User: The target is kinesin light chain from Prymnesiophyceae, possibly just one domain.

Target: QLLQDKGDLTRAEALLGEALQGCRETLGDRDPKTLTSINNLSALLYAKGDLDGAEPLLREVVAGFRDTLGDGHPSTLSFIYGLASLLQEQGKLGEAIPLFREELEGCAARYGEEHKET

Starting minibinder: SKELVEAVEELFQMAVEVVKELMERYEEAKKNGDPEEEARLEPFVRKFLDLYLSLRQLVKRVRRSKNGEDDDEAAEAVAQAAERFEELLEQLN

Backbone model:
Amino acid sequence: QLLQDKGDLTRAEALLGEALQGCRETLGDRDPKTLTSINNLSALLYAKGDLDGAEPLLREVVAGFRDTLGDGHPSTLSFIYGLASLLQEQGKLGEAIPLFREELEGCAARYGEEHKET
Amino acid sequence: SKELVEAVEELFQMAVEVVKELMERYEEAKKNGDPEEEARLEPFVRKFLDLYLSLRQLVKRVRRSKNGEDDDEAAEAVAQAAERFEELLEQLN
């Protein structure tokens, strides 16, 4: 039973990896669909407990959204927070803190603009 | 109501400042070689970050209440968040 469950996740990982490679080749590494595919694979690795495998993928997602949407965009900040949370779960809170700080400061700036609108 | 908006916005900003202070204290404990303080502070960083996220959503909810009527469930949620904030501060100290 345990081996079957592990086999199902491993098969899903292989399928997601193939889909990602297709997205990279046809759409490019920074295309939103490619970045979404990378995030889906990262989430699967996270679910398997493979935090070390998930980390480089989530770093790529963050870098991609920084490049395409900008550092202060809500989506970019959301993925930054996600990367920081993953690092904290790895026992790397020291590495996570600059990212948490960036999200907090970016969110505060955004709330200032939204407050002015309301 | 405008009072409720102001209350939840203030609580949200307080949570942001507490998280930032905790992260600074964690970095200081690590720099000073104080692993007991690091271990003590680490779960509070997570707990206050969780509260920060809850408050961020609550600010959005309270701001959307445009007709001047109080949203009783939102007001109760703000009160519960304030109680949680005080509880966490007491546990931290």
């Amino acid at each position: 039973q345990l081996l079957q469950d592990k086999g199902d996740l491993t098969r899903a990982e292989a399928l997601l990896g193939e889909a990602l490679q297709g997205c990279r080749e046809t759409l490019g590494d920074r295309d939103p669909k490619t970045l979404t595919s990378i995030n889906n694979l990262s989430a699967l690795l996270y679910a398997k407990g493979d935090l070390d495998g998930a980390e480089p993928l989530l770093r790529e997602v963050v870098a991609g959204f920084r490049d395409t949407l900008g550092d202060g965009h809500p989506s970019t900040l959301s993925f930054i927070y996600g990367l920081a949370s993953l690092l904290q779960e790895q026992g790397k809170l020291g590495e996570a803190i600059p990212l948490f700080r960036e999200e907090l400061e970016g969110c505060a700036a955004r709330y200032g603009e939204e407050h002015k609108e309301t | 109501s405008k009072e409720l908006v102001e209350a939840v916005e203030e609580l949200f900003q307080m949570a942001v400042e507490v998280v930032k202070e905790l992260m600074e204290r964690y970095e200081e404990a690590k720099k000073n070689g104080d692993p007991e303080e690091e271990a003590r502070l680490e779960p509070f960083v997570r707990k206050f970050l969780d509260l920060y996220l809850s408050l961020r959503q609550l600010v959005k909810r309270v701001r959307r209440s445009k007709n001047g009527e109080d949203d009783d469930e939102a007001a109760e949620a703000v009160a519960q968040a304030a109680e949680r904030f005080e509880e966490l501060l007491e546990q931290l100290n």

Expert: All structures and binding effects here are inferred by computation, not observed.

User: The first trial changes the binder's M to F at position 23, L to P at position 49 and R to L at position 56. The originals touch target I97/R101, F100 and E103, respectively. Does binding improve, suffer or hold?

Expert: It likely suffers badly, with no reliable pose. Proline may disrupt the binder's second helix, and leucine cannot keep the salt bridge to E103.

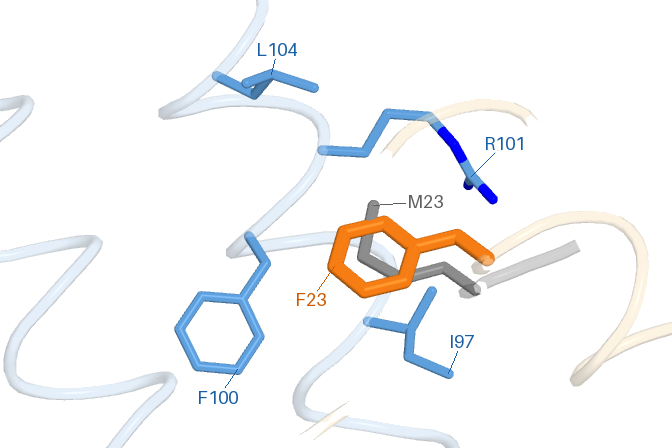
M to F at position 23 near target I97, F100 and R101 (old side chain gray, new orange, target blue). In every panel, a dashed line is a polar contact in that particular model; the text follows the consensus of the predictions, so the two can differ.

User: Next come E to H at position 9, M to W at position 23, L to K at position 53 and R to I at position 56. The originals graze target H115 and touch I97/R101, Y81 and E103. What happens to the complex's strength?

Expert: It is predicted to weaken greatly, leaving no credible pose. Tryptophan may be too bulky, and the salt bridge again loses its positive partner.

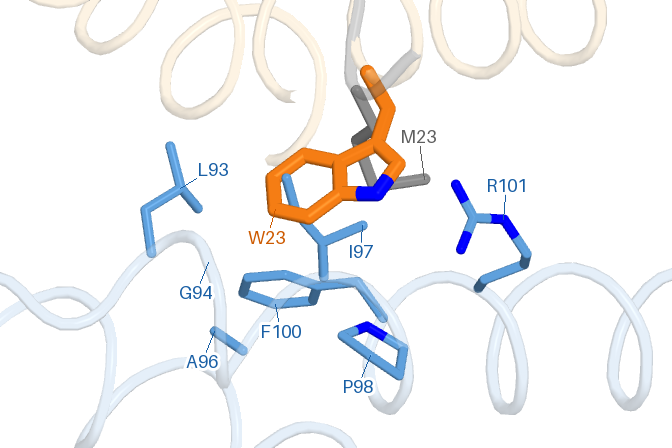
M to W at position 23, overlaid on the earlier pose near target I97 and F100.

User: Take E to Q at position 27, R to H at position 46 and K to R at position 60. E27 meets target I97 and R101, R46 grazes target Q88, and K60 lacks steady contact. Does binding drop?

Expert: Yes, it is predicted to drop. H46 hydrogen-bonds to target Q88, but Q27 reduces the salt bridge with target R101 to a hydrogen bond, perhaps costing more.

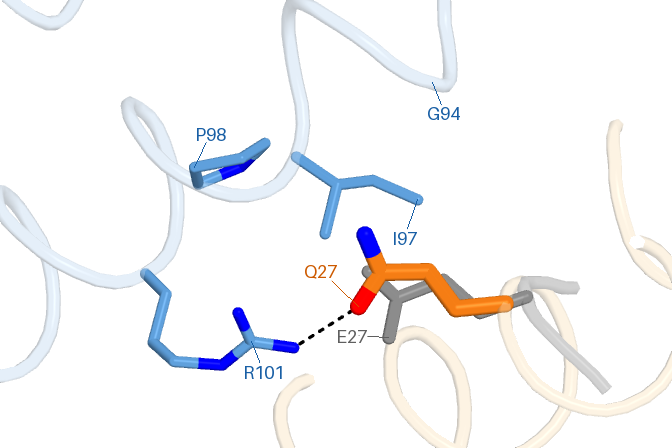
E to Q at position 27 near target I97 and R101.

User: Is M to A at position 23, Y to L at position 26 and E to S at position 42 worth synthesizing? The originals collectively cover target L93, I97 and R101.

Expert: No, it probably binds far worse, and its placement is uncertain. Smaller side chains may leave hydrophobic L93 and I97 uncovered.

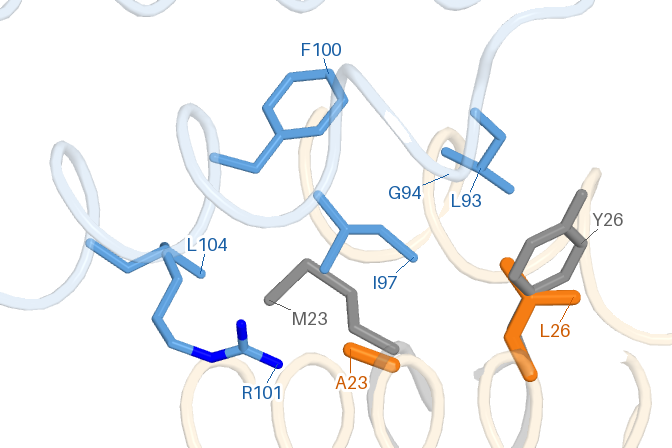
M to A at position 23 and Y to L at position 26, overlaid on the earlier pose near target L93 and I97.

User: Consider Y to V at position 26, E to Y at position 27, V to L at position 45 and R to Q at position 46. The originals touch target L93, I97 and R101, and graze Q88. Would the binder hold more firmly?

Expert: No, much less firmly in the prediction, without a dependable pose. Losing both the ring at 26 and the charge at 27 could explain it.

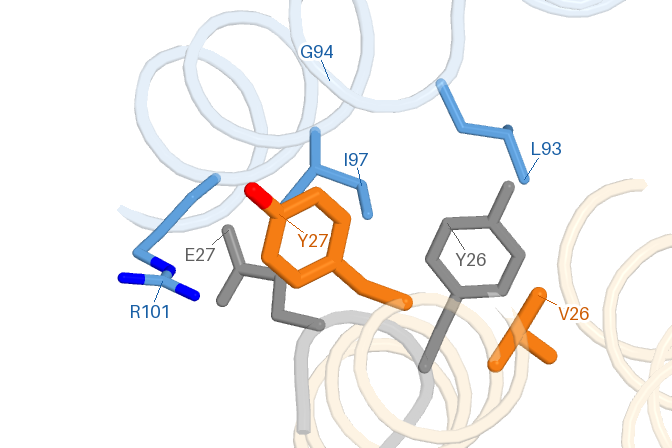
E to Y at position 27 and Y to V at position 26 near target I97 and R101.

User: Estimate the effect of Y to M at position 26, E to D at position 27 and K to Y at position 60. Only the first two originals have steady contacts, with target L93, I97 and R101.

Expert: Binding is likely much impaired, and no clear pose emerges. Methionine lacks tyrosine's flat face, and aspartate may be too short to reach R101.

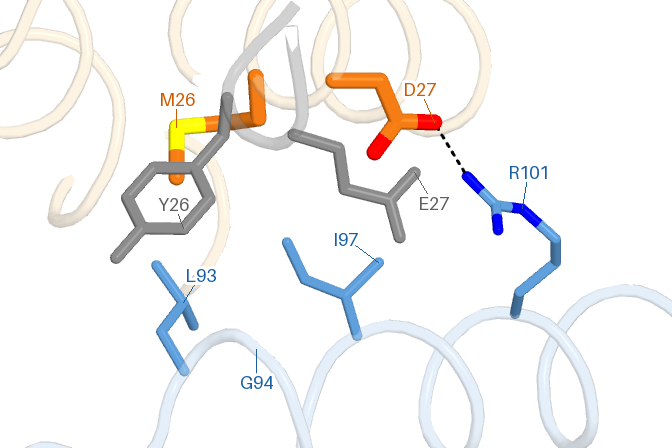
Y to M at position 26 and E to D at position 27 near target I97 and R101.

User: What about K to M at position 20, Y to I at position 52 and R to I at position 56? K20 grazes target L104, Y52 packs there, and Y52 and R56 both engage target E103.

Expert: The modelled complex weakens sharply and has no trustworthy pose. Isoleucines offer E103 neither a hydrogen bond nor a charge, a plausible cause.

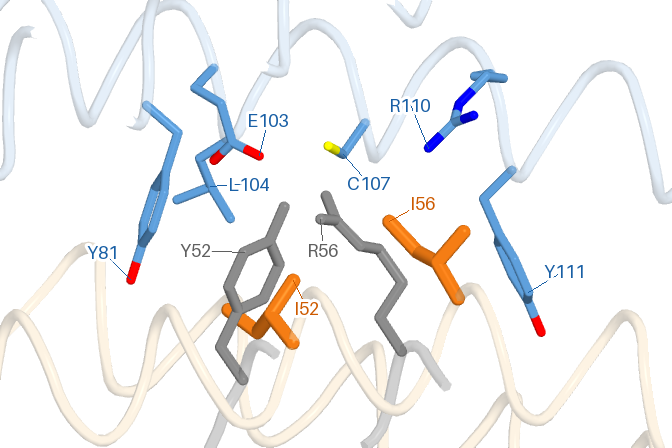
Y to I at position 52 and R to I at position 56 near target E103 and L104.

User: Does binding fall with Y to R at position 26, L to R at position 49 and R to V at position 56? The originals contact target L93/I97, F100 and E103.

Expert: Yes, predicted binding falls steeply, with placement unresolved. Arginines probably suit this hydrophobic patch poorly, while valine cannot pair with E103.

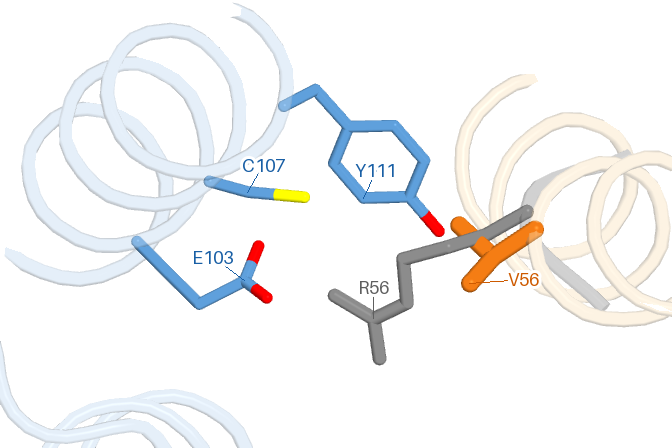
R to V at position 56, overlaid on the earlier pose near target E103.

User: Is F to V at position 12, L to I at position 49 and R to F at position 63 worth making? The originals graze target C107 and touch F100 and Y111/H115.

Expert: No, expect far weaker binding; no convincing pose forms. Valine and isoleucine branch near the backbone and may fit these helices poorly.

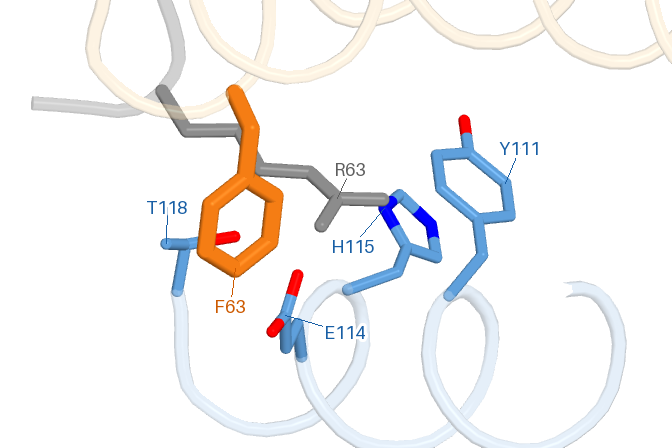
R to F at position 63 near target Y111 and H115.

User: Would K to R at position 2, M to F at position 23 and L to Y at position 53 grip more firmly? K2 lacks steady contact, while the others touch target I97/R101 and Y81.

Expert: Yes, predictions give a firmer grip, and this becomes the current lead. F23 adds target F100 to its contacts, while Y53 stays on target Y81. Aromatic packing may help, which suggests the first trial suffered from its other replacements.

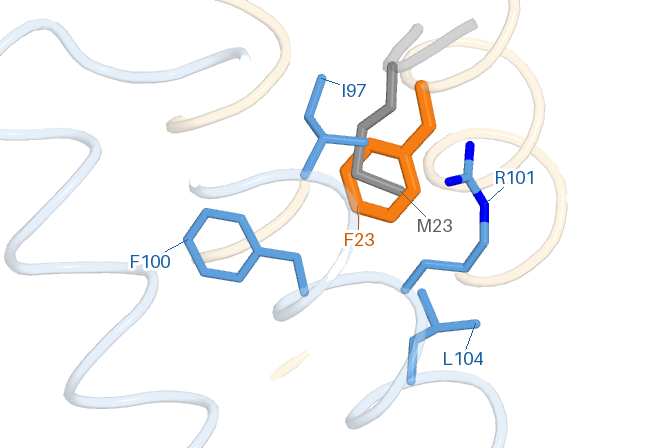
M to F at position 23 near target I97, F100 and R101.

User: On that lead, assess E to F at position 9, V to I at position 45, V to K at position 59 and R to E at position 64. V45 touches target L93 and V59 target Y111; the others lack steady contacts.

Expert: Binding likely improves, and all four replacements carry forward. F9 covers target Y111, G112 and H115, I45 keeps its contact, and K59 and R63 form salt bridges with target E114. Extending the interface may help, though no replacement is isolated.

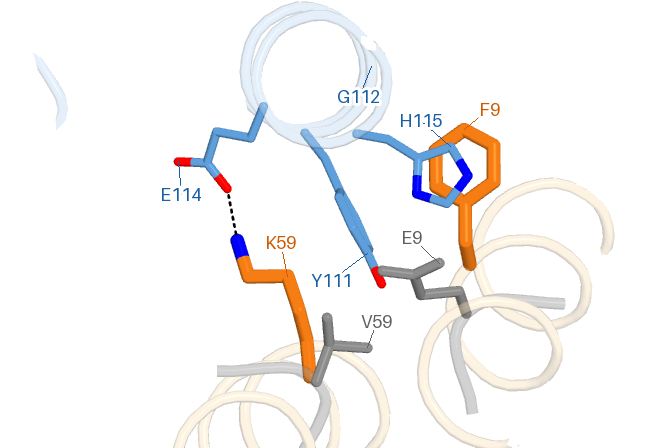
E to F at position 9 and V to K at position 59 near target Y111, E114 and H115.

User: What do F to Y at position 9, K to G at position 59 and R to P at position 63 do? F9 covers target Y111, G112 and H115; the others pair with target E114, and K59 also touches Y111.

Expert: Nothing notable to predicted strength, so the current lead stays. Y9 preserves the packing while both salt bridges vanish, suggesting they are dispensable.

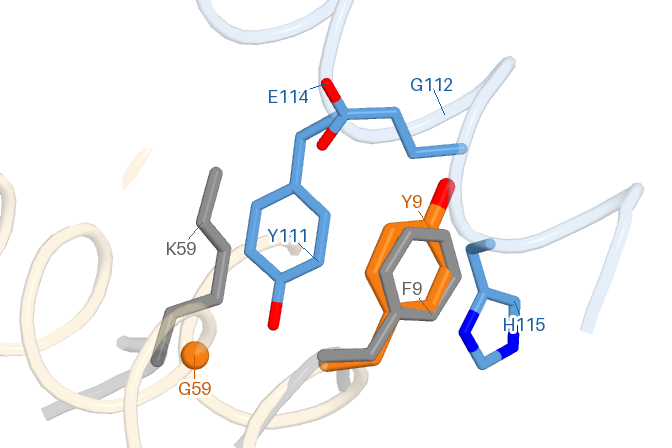
F to Y at position 9 and K to G at position 59 near target Y111 and E114.

User: Does binding decline with V to A at position 16, R to Y at position 46 and R to L at position 63? The originals contact target L104/A108, Q88 and E114.

Expert: Yes, heavily, by prediction. Y46 reaches target L93, I97 and F100, but the binder shifts, A16 and L63 lack steady contacts, and F9 leaves target G112 and H115. Gains at one end may disturb the other.

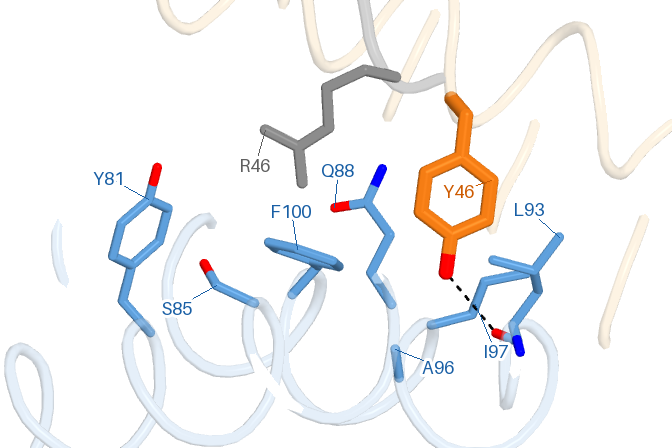
R to Y at position 46 near target Q88, L93 and F100.

User: Is R to S at position 2, K to R at position 20 and F to E at position 23 worth synthesizing? The originals meet target T118's backbone, L104 and I97/F100/R101.

Expert: No, it probably binds far worse, lacking a reliable pose. Burying glutamate against I97 and F100 would likely be costly.

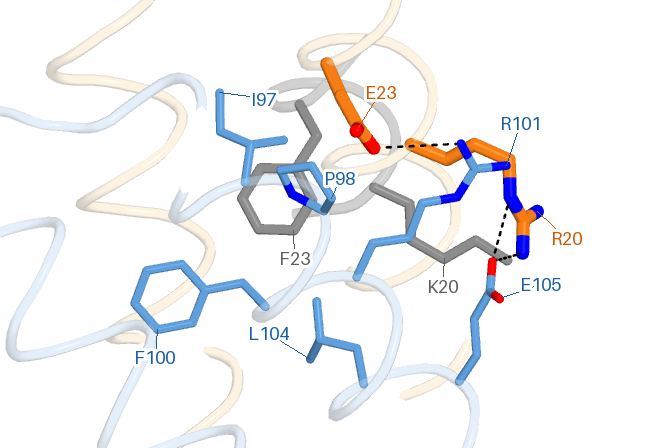
F to E at position 23 and K to R at position 20 near target F100 and L104.

User: Would E to K at position 27, E to Y at position 42, R to N at position 46 and L to A at position 49 hold tighter? The originals contact target I97/R101, L93, Q88 and F100.

Expert: No, the predicted hold is far looser and the pose uncertain. Lysine may repel R101, and alanine may leave a gap over F100.

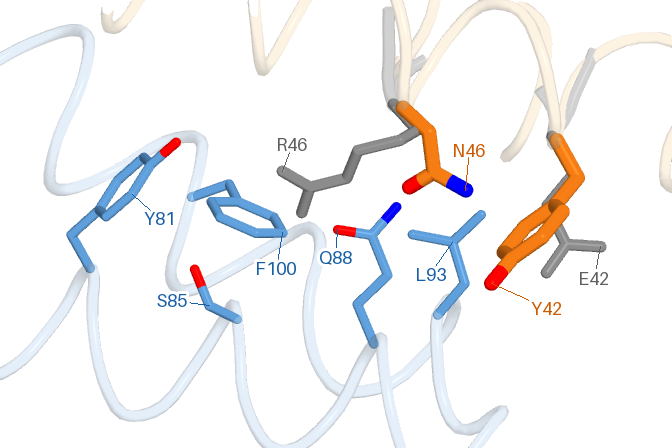
R to N at position 46 and E to Y at position 42, overlaid on the earlier pose near target Q88 and L93.

User: Assess F to D at position 12, F to S at position 23 and R to F at position 46. The originals contact target A108/Y111, I97/F100/R101 and Q88.

Expert: Binding likely suffers. The binder shifts, with F46 reaching target L93, I97 and F100, but D12 loses contact and S23 keeps only target R101. One new ring apparently cannot offset two lost.

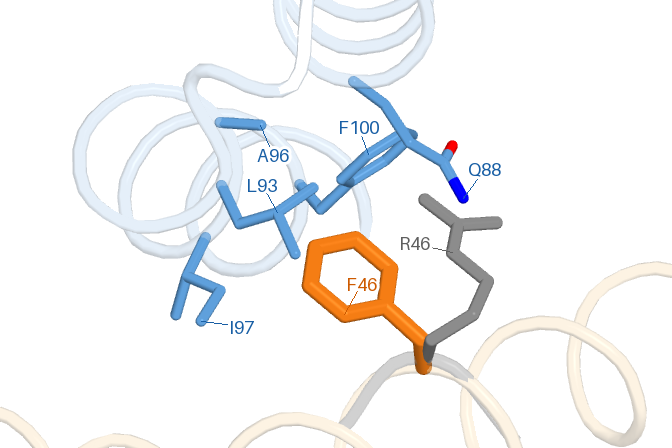
R to F at position 46 near target L93 and F100, with the old binder overlaid on the new pose.

User: How do K to L at position 20, R to K at position 56 and E to A at position 90 affect strength? K20 touches target L104, R56 pairs with target E103, and E90 lacks steady contact.

Expert: They are predicted to strengthen the complex, giving a new lead. L20 packs against target R101 and L104, and K56 retains the salt bridge. The added nonpolar packing may be responsible.

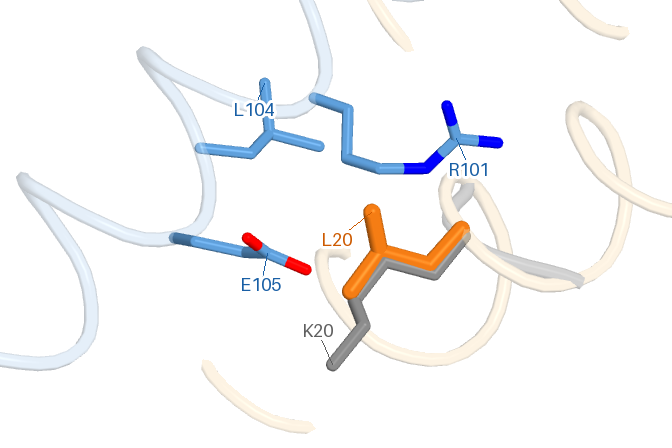
K to L at position 20 near target R101 and L104.

User: Does binding drop with E to A at position 42, K to E at position 59, S to A at position 65 and E to R at position 83? E42 touches target L93, K59 target Y111 and E114, and the others nothing steadily.

Expert: No, predicted binding holds steady, so the current lead remains. A42 only brushes the target and E59 sits near like-charged target E114. Binder R46 gains hydrogen bonds to target Y81 and Q88, perhaps compensating.

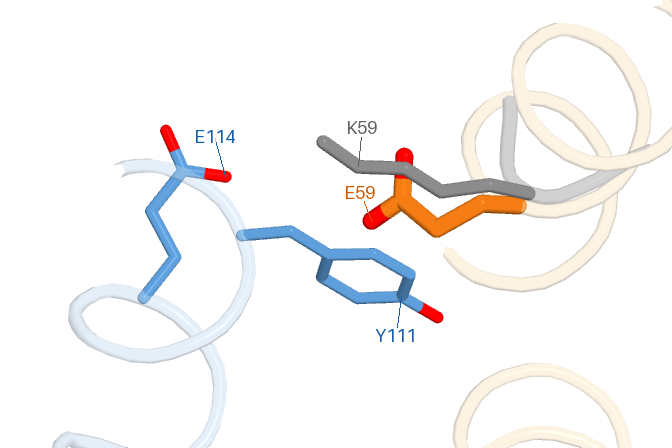
K to E at position 59 near target Y111 and E114.

User: Which design is best overall?

Expert: The current lead, predicted to bind far better than the start: SRELVEAVFELFQMAVEVVLELFERYEEAKKNGDPEEEARLEPFIRKFLDLYYSLKQLKKRVRESKNGEDDDEAAEAVAQAAERFEELLAQLN

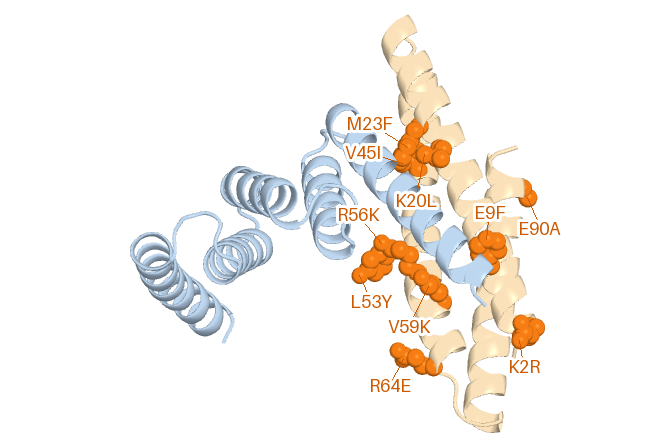
The final complex, with target pale blue, binder pale orange and changed side chains as orange spheres.

User: What does this target want from a binder?

Expert: Predictions favor hydrophobic coverage of target L93, I97, F100 and L104 by binder V19, L20, F23, Y26, I45 and L49, with Y53 against target Y81. Further along, they favor rings at binder positions 9 and 12 against target Y111, and V16 against target A108.

They also favor binder E27 opposite target R101, and Y52 plus lysine or arginine at 56 opposite target E103. Charge pairing with target E114 looks optional.

They disfavor shrinking or charging the central hydrophobic residues, proline at binder position 49, and rings at 46, which accompany shifted poses. Since replacements always come in groups, each individual role remains an inference.